# Shaping a nanobody against ribosomal protein uL29

The target is uL29, a small protein of the large subunit of the bacterial ribosome. The site is mostly helical and mixes charged and polar side chains with a few hydrophobic ones, while loops contribute at its edges. The binder is a 125-residue nanobody.

Target sequence: MKKSEVHKMSDAEMTEEVARLRKQLFELKCQAVTEKIENPRQLGNIKRDIARILTEQRQRQLQESK

Starting nanobody: QVQLQESGGGLVQAGGSLRLSCAASGRTFFLYSMGWFRQAPGKEREFVATIERSDGSTYYTDSVKGRFTISRDNAKNTVYLQMNSLKPDDTAVYYCAARKEYSPRPRAVSSYDYWGQGTQVTVSS

Predicted starting complex, target first:
Amino acid sequence: MKKSEVHKMSDAEMTEEVARLRKQLFELKCQAVTEKIENPRQLGNIKRDIARILTEQRQRQLQESK
Amino acid sequence: QVQLQESGGGLVQAGGSLRLSCAASGRTFFLYSMGWFRQAPGKEREFVATIERSDGSTYYTDSVKGRFTISRDNAKNTVYLQMNSLKPDDTAVYYCAARKEYSPRPRAVSSYDYWGQGTQVTVSS
């Protein structure tokens, strides 16, 4: 996902999406132990999506504390 | 939640081209991976193409590789299927589909939670 797209998300949407992505990351890691994943880049893509949302959340928190 | 509406279907002669569009409702369209499926009379719904939400990776069923191209425009909330070199065997109802979750089986019908009503594509010889 792009940085500009994350800026459009509400705080509630960001929190919900991080929780969903963490669950999906765990589930795909478990499946990768027993079978081949069709798109091996999925795990990296999920991690990058989580990181982008967490960065936006931190930036908003810093702005609110001022 | 997303609502999907296909358009661009019709009648075309073999060797011709069509471009299908799928308009999506919702403010977070970029969170969805998108796919195209088709169903010919008397057959089960089959995978045609998919485009992943994050990196835009595309996958195609073997019978359409090199002829069909899936693409998306997140600013317009739209996904496209450009169909070239059409054959009578491509005749079917084409469905747009969406999923929010990453899937180990992105080609499976069961991986998609939201579906459009379908658009008819007919290829005459």
């Amino acid at each position: 996902m792009k940085k500009s797209e994350v800026h459009k998300m509400s705080d509630a949407e960001m929190t919900e999406e991080v929780a969903r992505l963490r669950k999906q990351l765990f589930e795909l890691k478990c499946q990768a132990v027993t079978e081949k994943i069709e798109n091996p880049r999925q795990l990296g893509n999920i991690k990058r999506d989580i990181a982008r949302i967490l960065t936006e959340q931190r930036q908003r928190q810093l702005q609110e504390s001022k | 939640q997303v609502q999907l509406q296909e358009s661009g279907g019709g009648l075309v002669q073999a060797g011709g081209s069509l471009r299908l569009s799928c308009a999506a409702s919702g403010r977070t369209f970029f969170l969805y991976s998108m796919g195209w499926f088709r169903q010919a009379p008397g057959k089960e719904r089959e995978f045609v193409a998919t485009i992943e939400r994050s990196d835009g990776s595309t996958y195609y069923t073997d019978s359409v590789k090199g002829r069909f191209t899936i693409s998306r425009d997140n600013a317009k909330n739209t996904v496209y299927l450009q169909m070239n070199s059409l054959k009578p065997d491509d005749t079917a109802v084409y469905y747009c589909a969406a999923r929010k979750e990453y899937s180990p089986r992105p080609r499976a019908v069961s991986s998609y939670d939201y579906w459009g009503q379908g658009t008819q594509v007919t290829v005459s010889s």

Residues are numbered sequentially along each chain, without an antibody numbering scheme. All structures and binding effects described here are computed, and none comes from a laboratory measurement. Each mutant is built on, and compared with, the best design so far, called the incumbent. Substitutions are always in the binder.

## The helical face and the target's N-terminal end

The first mutant, Y102N in CDR3, is disfavored by the calculation. The starting tyrosine lies against target L21, Q42, N45 and I46 and hydrogen bonds to D49, while its backbone bonds to Q24. With asparagine, the model cannot place the nanobody reliably. A short amide presumably cannot both cover the hydrophobic surface and reach the aspartate.

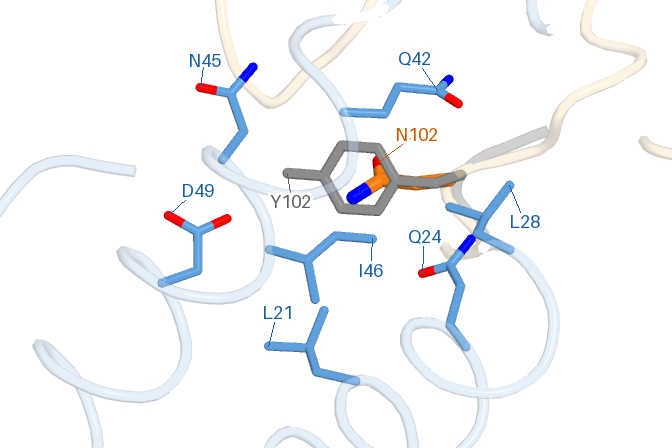
Y102N among target L21, Q24, Q42, I46 and D49, with the old side chain in gray, the new one in orange and target residues in blue. Throughout, dashed lines are the polar contacts of just the one model drawn; the text follows the consensus of the predictions, so the two can differ.

S54K, in CDR2, is predicted to weaken binding. The serine rests against target N45 and hydrogen bonds to D49, but the lysine mutant has no dependable binding mode. Although a positive charge might seem a good match for D49, the long side chain may lack room here.

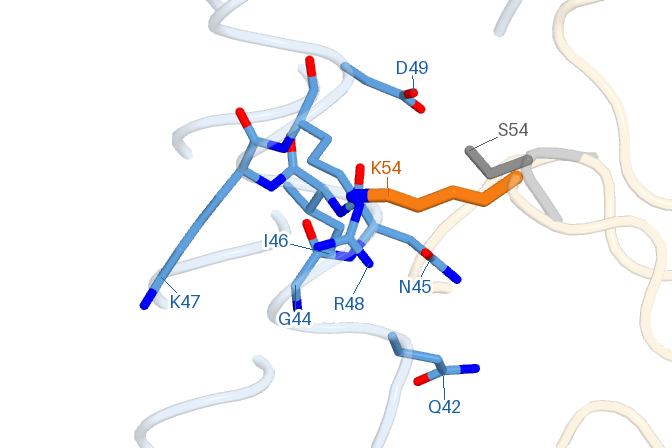
S54K, overlaid on the earlier design's pose, near target N45, R48 and D49.

The calculation disfavors F30R, in CDR1. Phenylalanine sits against target E5 and M9, and replacing it with arginine leaves the docking uncertain. The chance to pair with the glutamate apparently does not make up for losing a nonpolar ring beside the methionine.

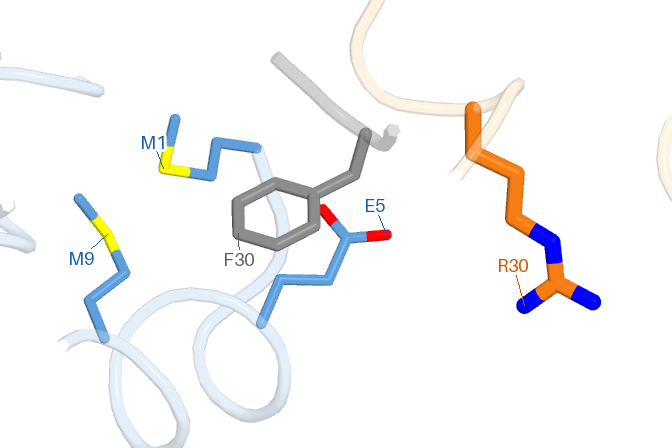
F30R beside target M1, E5 and M9.

Y102T is also predicted to weaken binding. Threonine keeps a hydroxyl, but holds it close to the backbone and offers little surface for target L21 and I46. Again no reliable complex emerges, suggesting that the tyrosine's size and reach matter.

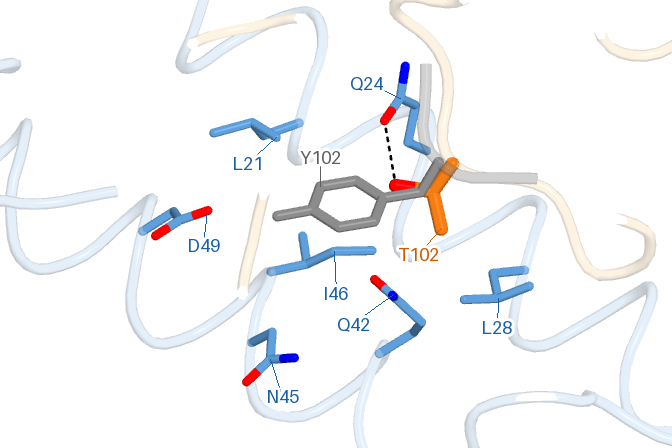
Y102T with target L21, Q24, Q42, N45, I46 and D49.

The double mutant F30Y/S57D is disfavored by the calculation. Tyrosine preserves the ring's contacts with target E5 and M9. In CDR2, a serine that only grazed target N39 becomes an aspartate that forms a salt bridge with R41, and binder P104 gains a backbone hydrogen bond to target E38. However, binder R27 loses its bond to the backbone of target K8, and binder D55 lets go of target N45. These losses may outweigh the gains, though neither substitution can be blamed alone.

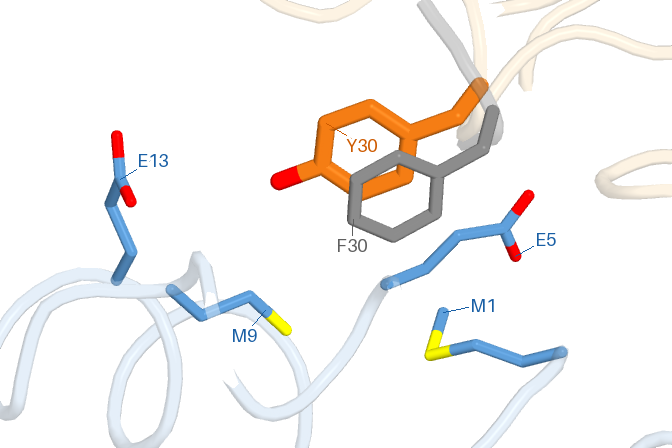
F30Y, from the F30Y/S57D mutant, near target M1, E5, M9 and E13.

For S54Y, the prediction is weaker binding. The ring lies against target N45, R48 and D49, but the serine's hydrogen bond to D49 is gone. Together with the lysine result, this suggests that position 54 accommodates large side chains poorly. The starting design remains the incumbent.

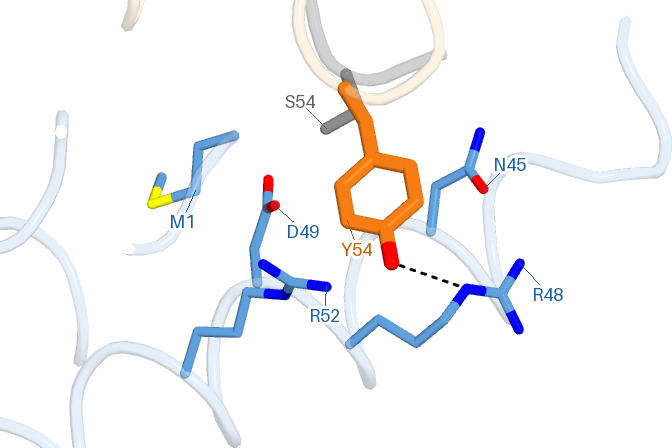
S54Y near target N45, R48, D49 and R52.

## The base of CDR3 and the target's central loop

R99N is predicted to strengthen binding, and it becomes the incumbent. Neither arginine nor asparagine keeps steady contact with the target from this spot at the start of CDR3. The difference appears in CDR2, where binder E52 now rests against target N39 and hydrogen bonds to N39 and Q42. One possible explanation is that removing a long, positive side chain frees the glutamate to face the target.

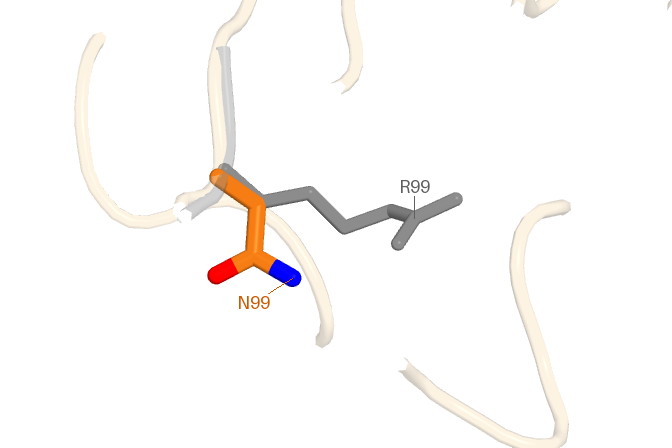
R99N, with no target residue close enough to be drawn.

On this new background, E52Y/P104A is disfavored by the calculation. Tyrosine at 52 still touches target N39 and Q42, but lacks the hydrogen bonds that the carboxylate made to those amides. In CDR3, the proline fits against target L28 and Q31, whereas alanine only brushes them and E38. Binder Y59 gains a bond to the backbone of target E38. Either substitution could account for the decline, since each gives up contacts.

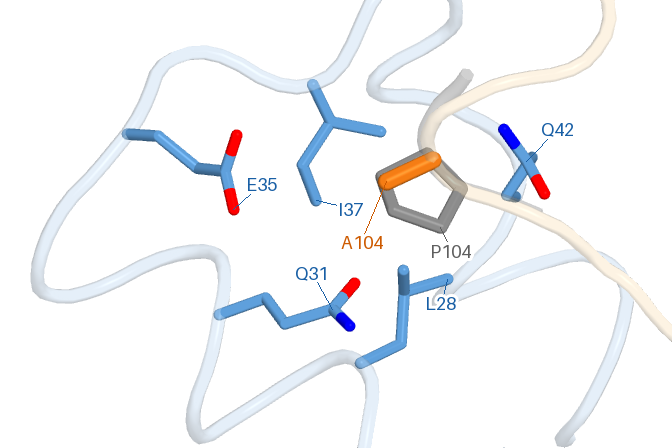
P104A, from the E52Y/P104A mutant, near target L28, Q31, E35 and I37.

D113S leaves predicted binding essentially unchanged. This position, near the end of CDR3, has no lasting contact with the target as either residue. Binder P104 picks up contact with target I37 and a backbone hydrogen bond to E38, but these bring no clear benefit, and the incumbent stays.

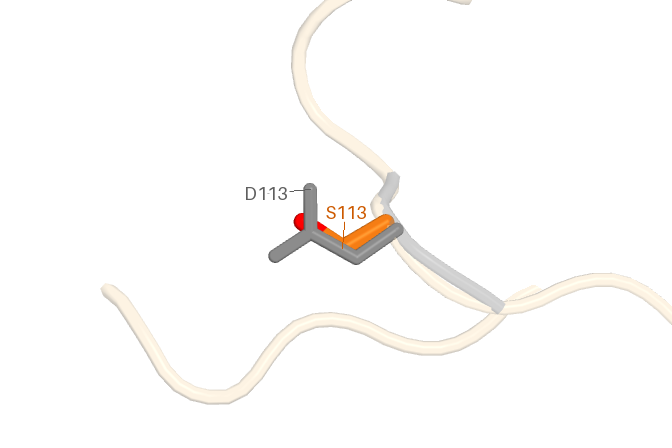
D113S, with no target residue within drawing range.

## CDR1, CDR2 and CDR3 across the site

The calculation strongly disfavors F30E. The ring that covered target E5 and M9 is gone, and the model no longer settles on a trustworthy complex. Repulsion from E5 may contribute, but arginine is disfavored too, so the likelier shared cause is a charged group replacing a hydrophobic one.

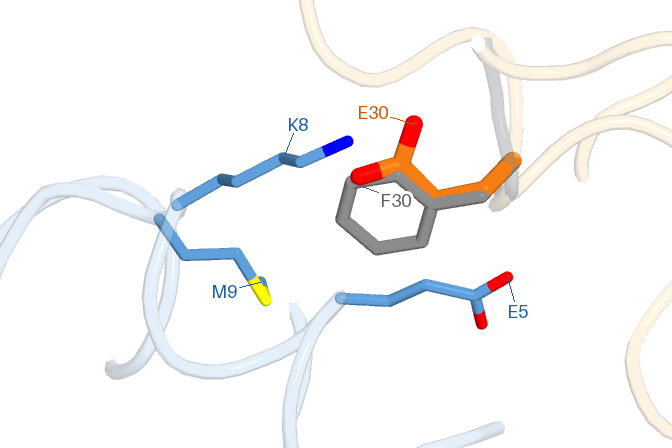
F30E beside target E5, K8 and M9.

With S57K, predicted binding is about the same. In the incumbent, the serine hydrogen bonds to target N39. Lysine simply leans against that residue, and binder S54 loses its contact with target N45. The serine's bond therefore looks dispensable, but lysine offers no advantage and is not kept.

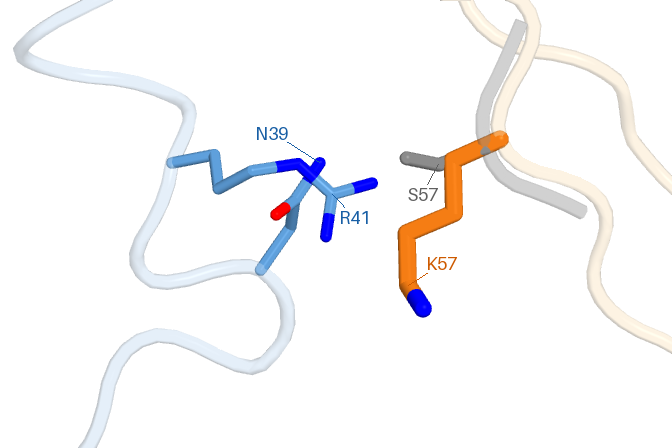
S57K near target N39 and R41.

P106L, in CDR3, is predicted to weaken binding. Proline nestles against target E38. Leucine gives up that fit but, unlike proline, has a backbone NH, and its backbone now hydrogen bonds to E38, as does that of binder P104. Meanwhile binder S57 loses its bond to target N39, and binder Y59 its contact with E38. The rearrangement seems to cost more than it returns.

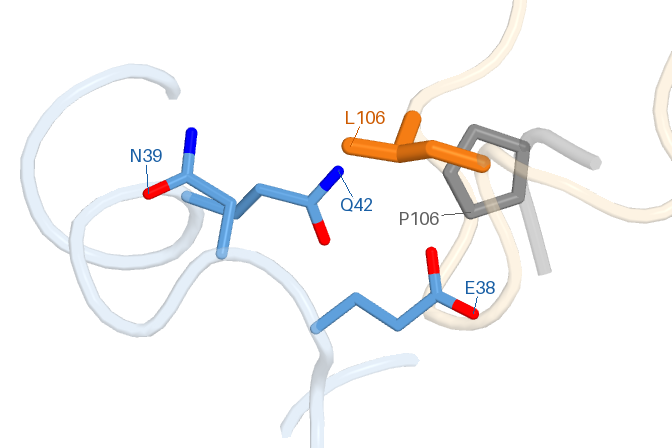
P106L near target E38, N39 and Q42.

Y102N, now made on the R99N incumbent, is predicted to weaken binding sharply. As before, removing the tyrosine that spans target L21, I46 and D49 leaves no credible docking. The added hydrogen bonds from binder E52 evidently cannot hold the complex in its place.

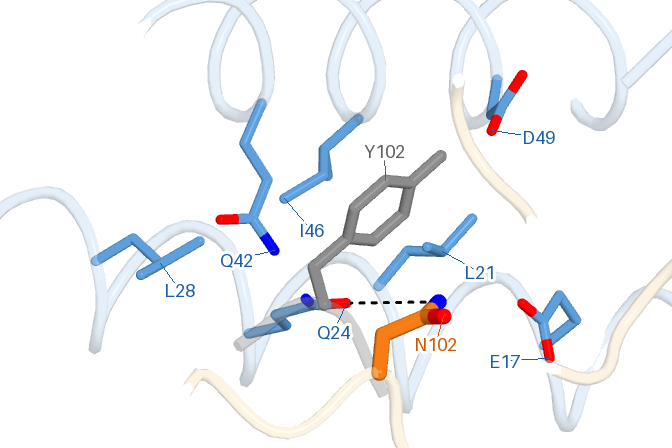
Y102N on the R99N background, among target L21, Q24, Q42, I46 and D49.

The calculation is roughly indifferent to P106I. Like leucine, isoleucine forms a backbone hydrogen bond to target E38, but it also keeps proline's close fit against that residue. Binder P104 and R107 gain backbone bonds to E38, and P104 reaches target I37. On the other side of the ledger, binder E52, S57 and Y59 lose contacts with target N39 or E38. Staying snug against E38 may be what separates isoleucine from leucine. The incumbent keeps its proline.

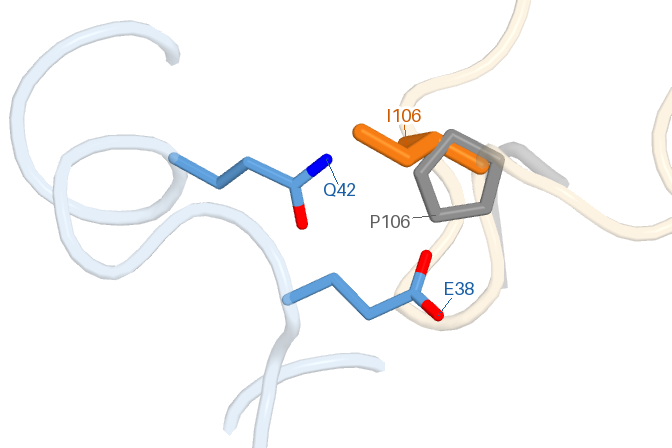
P106I beside target E38 and Q42.

## Around target D49, Q24 and R20

S54G/E101K is favored by the calculation, and both substitutions join R99N in the incumbent. Glycine abandons the serine's contacts with target N45 and D49, while lysine at 101 lies against target Q24 just as glutamate did. Binder Y102 now presses against D49 as well as hydrogen bonding to it, although binder E52 and D55 lose some contact with target N39 and N45, respectively.

Glycine may make room for the tyrosine, which would fit the results for bulky residues at 54. The charge reversal might also suit a site with several acidic residues. Because the substitutions arrive together, the credit cannot be divided.

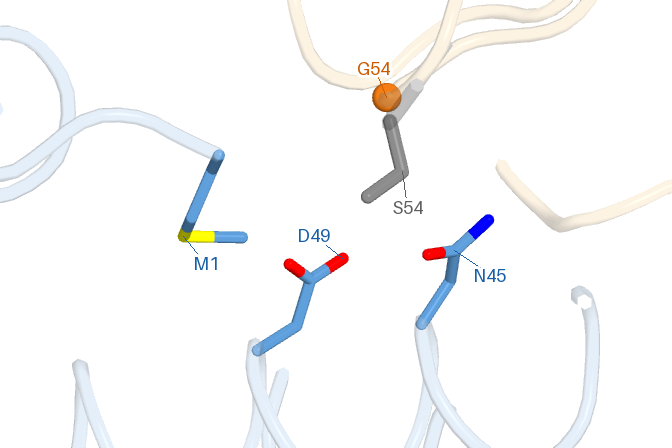
S54G, from the S54G/E101K mutant, near target M1, N45 and D49.

R27Q/R53K is predicted to weaken binding greatly. In CDR1, R27 forms a salt bridge with target E13 and bonds to the backbone of K8, whereas glutamine hardly reaches E13. In CDR2, R53 forms salt bridges with both E17 and D49 of the target, while lysine only skims E17, L21 and Q24. Binder P104 gains contact with target Q31. Lysine keeps the charge but loses the bridges, so arginine's longer reach and broad guanidinium group probably matter, though each substitution's share of the loss is unknown.

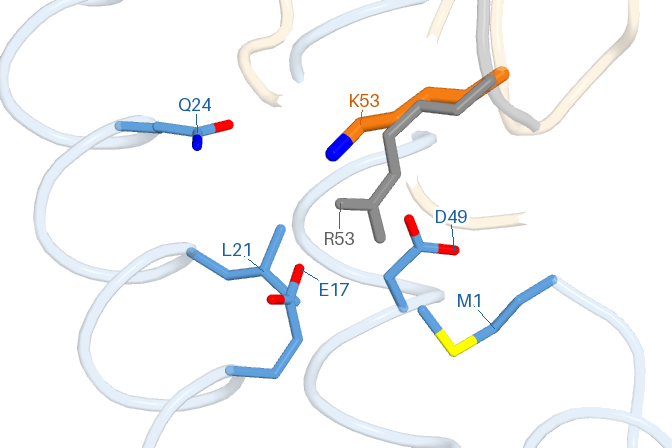
R53K, from the R27Q/R53K mutant, near target E17, L21, Q24 and D49.

The calculation favors S103L, which is carried forward. Serine and leucine make the same backbone hydrogen bond to target Q42, and the new side chain adds no steady contact of its own. Next door, binder P104 settles against target Q31. Leucine may help shape the loop, but the contacts alone do not explain the gain.

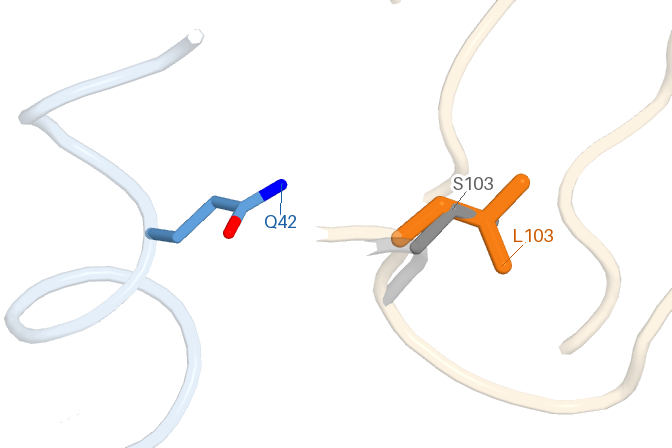
S103L beside target Q42.

K100Y is predicted to weaken binding. The CDR3 lysine lies along target R20 despite their like charges. Tyrosine removes that repulsion but scarcely touches the arginine. Contact along the lysine's flexible chain may be worth more than the charge costs.

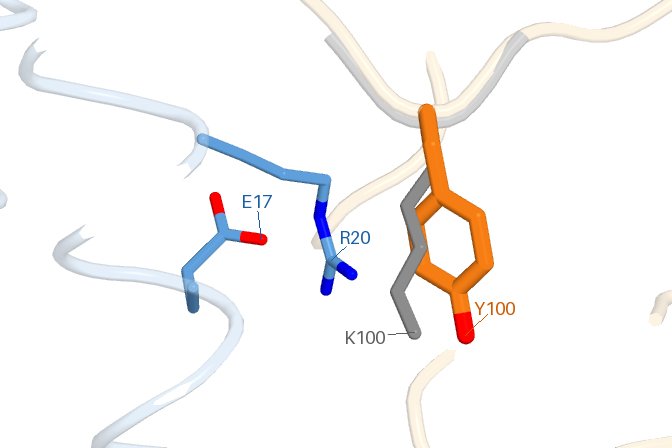
K100Y near target E17 and R20.

Y102K is heavily disfavored by the calculation. The incumbent's tyrosine contacts target L21, Q42, N45, I46 and D49, and with lysine the nanobody's placement becomes unreliable. Lysine is long and could in principle pair with D49, so its result, alongside those for asparagine and threonine, points to the broad aromatic ring as the likely requirement.

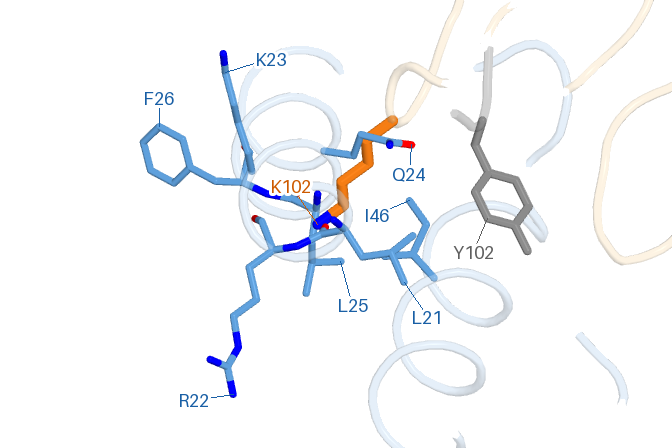
Y102K, overlaid on the earlier design's pose, near target L21, Q24 and I46.

## The whole interface

The best design is S54G/R99N/E101K/S103L. It is predicted to bind far better than the starting nanobody, and its interface is modelled with confidence.

Final nanobody: QVQLQESGGGLVQAGGSLRLSCAASGRTFFLYSMGWFRQAPGKEREFVATIERGDGSTYYTDSVKGRFTISRDNAKNTVYLQMNSLKPDDTAVYYCAANKKYLPRPRAVSSYDYWGQGTQVTVSS

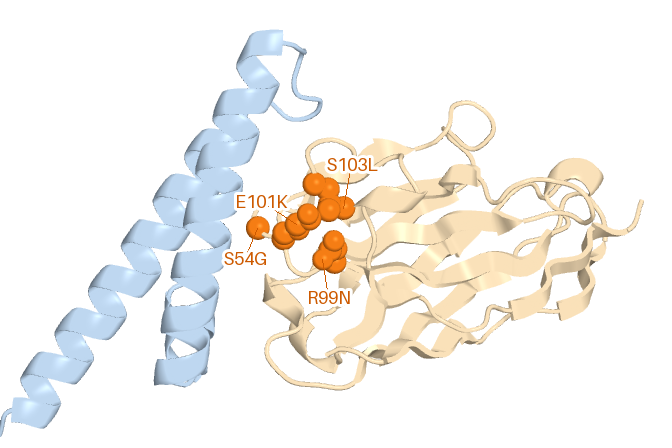
The final complex, with the target in pale blue, the binder in pale orange and side chains that differ from the start as orange spheres.

Above all, the predictions favor a tyrosine at binder position 102, covering target L21 and I46 and bonding to D49, and a phenylalanine at 30 against target E5 and M9. Every small polar or charged replacement tried at these positions costs the complex its reliable pose. The predictions also favor keeping binder R27 and R53, tested only as a pair, to engage the target's acidic E13, E17 and D49.

Around the target's central loop, the favored design uses binder E52 to hydrogen bond with N39 and Q42, and binder P104 to fit against L28 and Q31. Binder R105 and R107 pair with target E35 and E38, though neither is tested by substitution. Position 57 tolerates lysine, and 106 accepts proline or isoleucine better than leucine.

Elsewhere, the calculation prefers a small residue at 54, with glycine favored in combination with K101, along with asparagine at 99 and leucine at 103, both apparently acting indirectly. It argues against bulk at 54 and against trading K100 for tyrosine merely to remove a like-charge pair.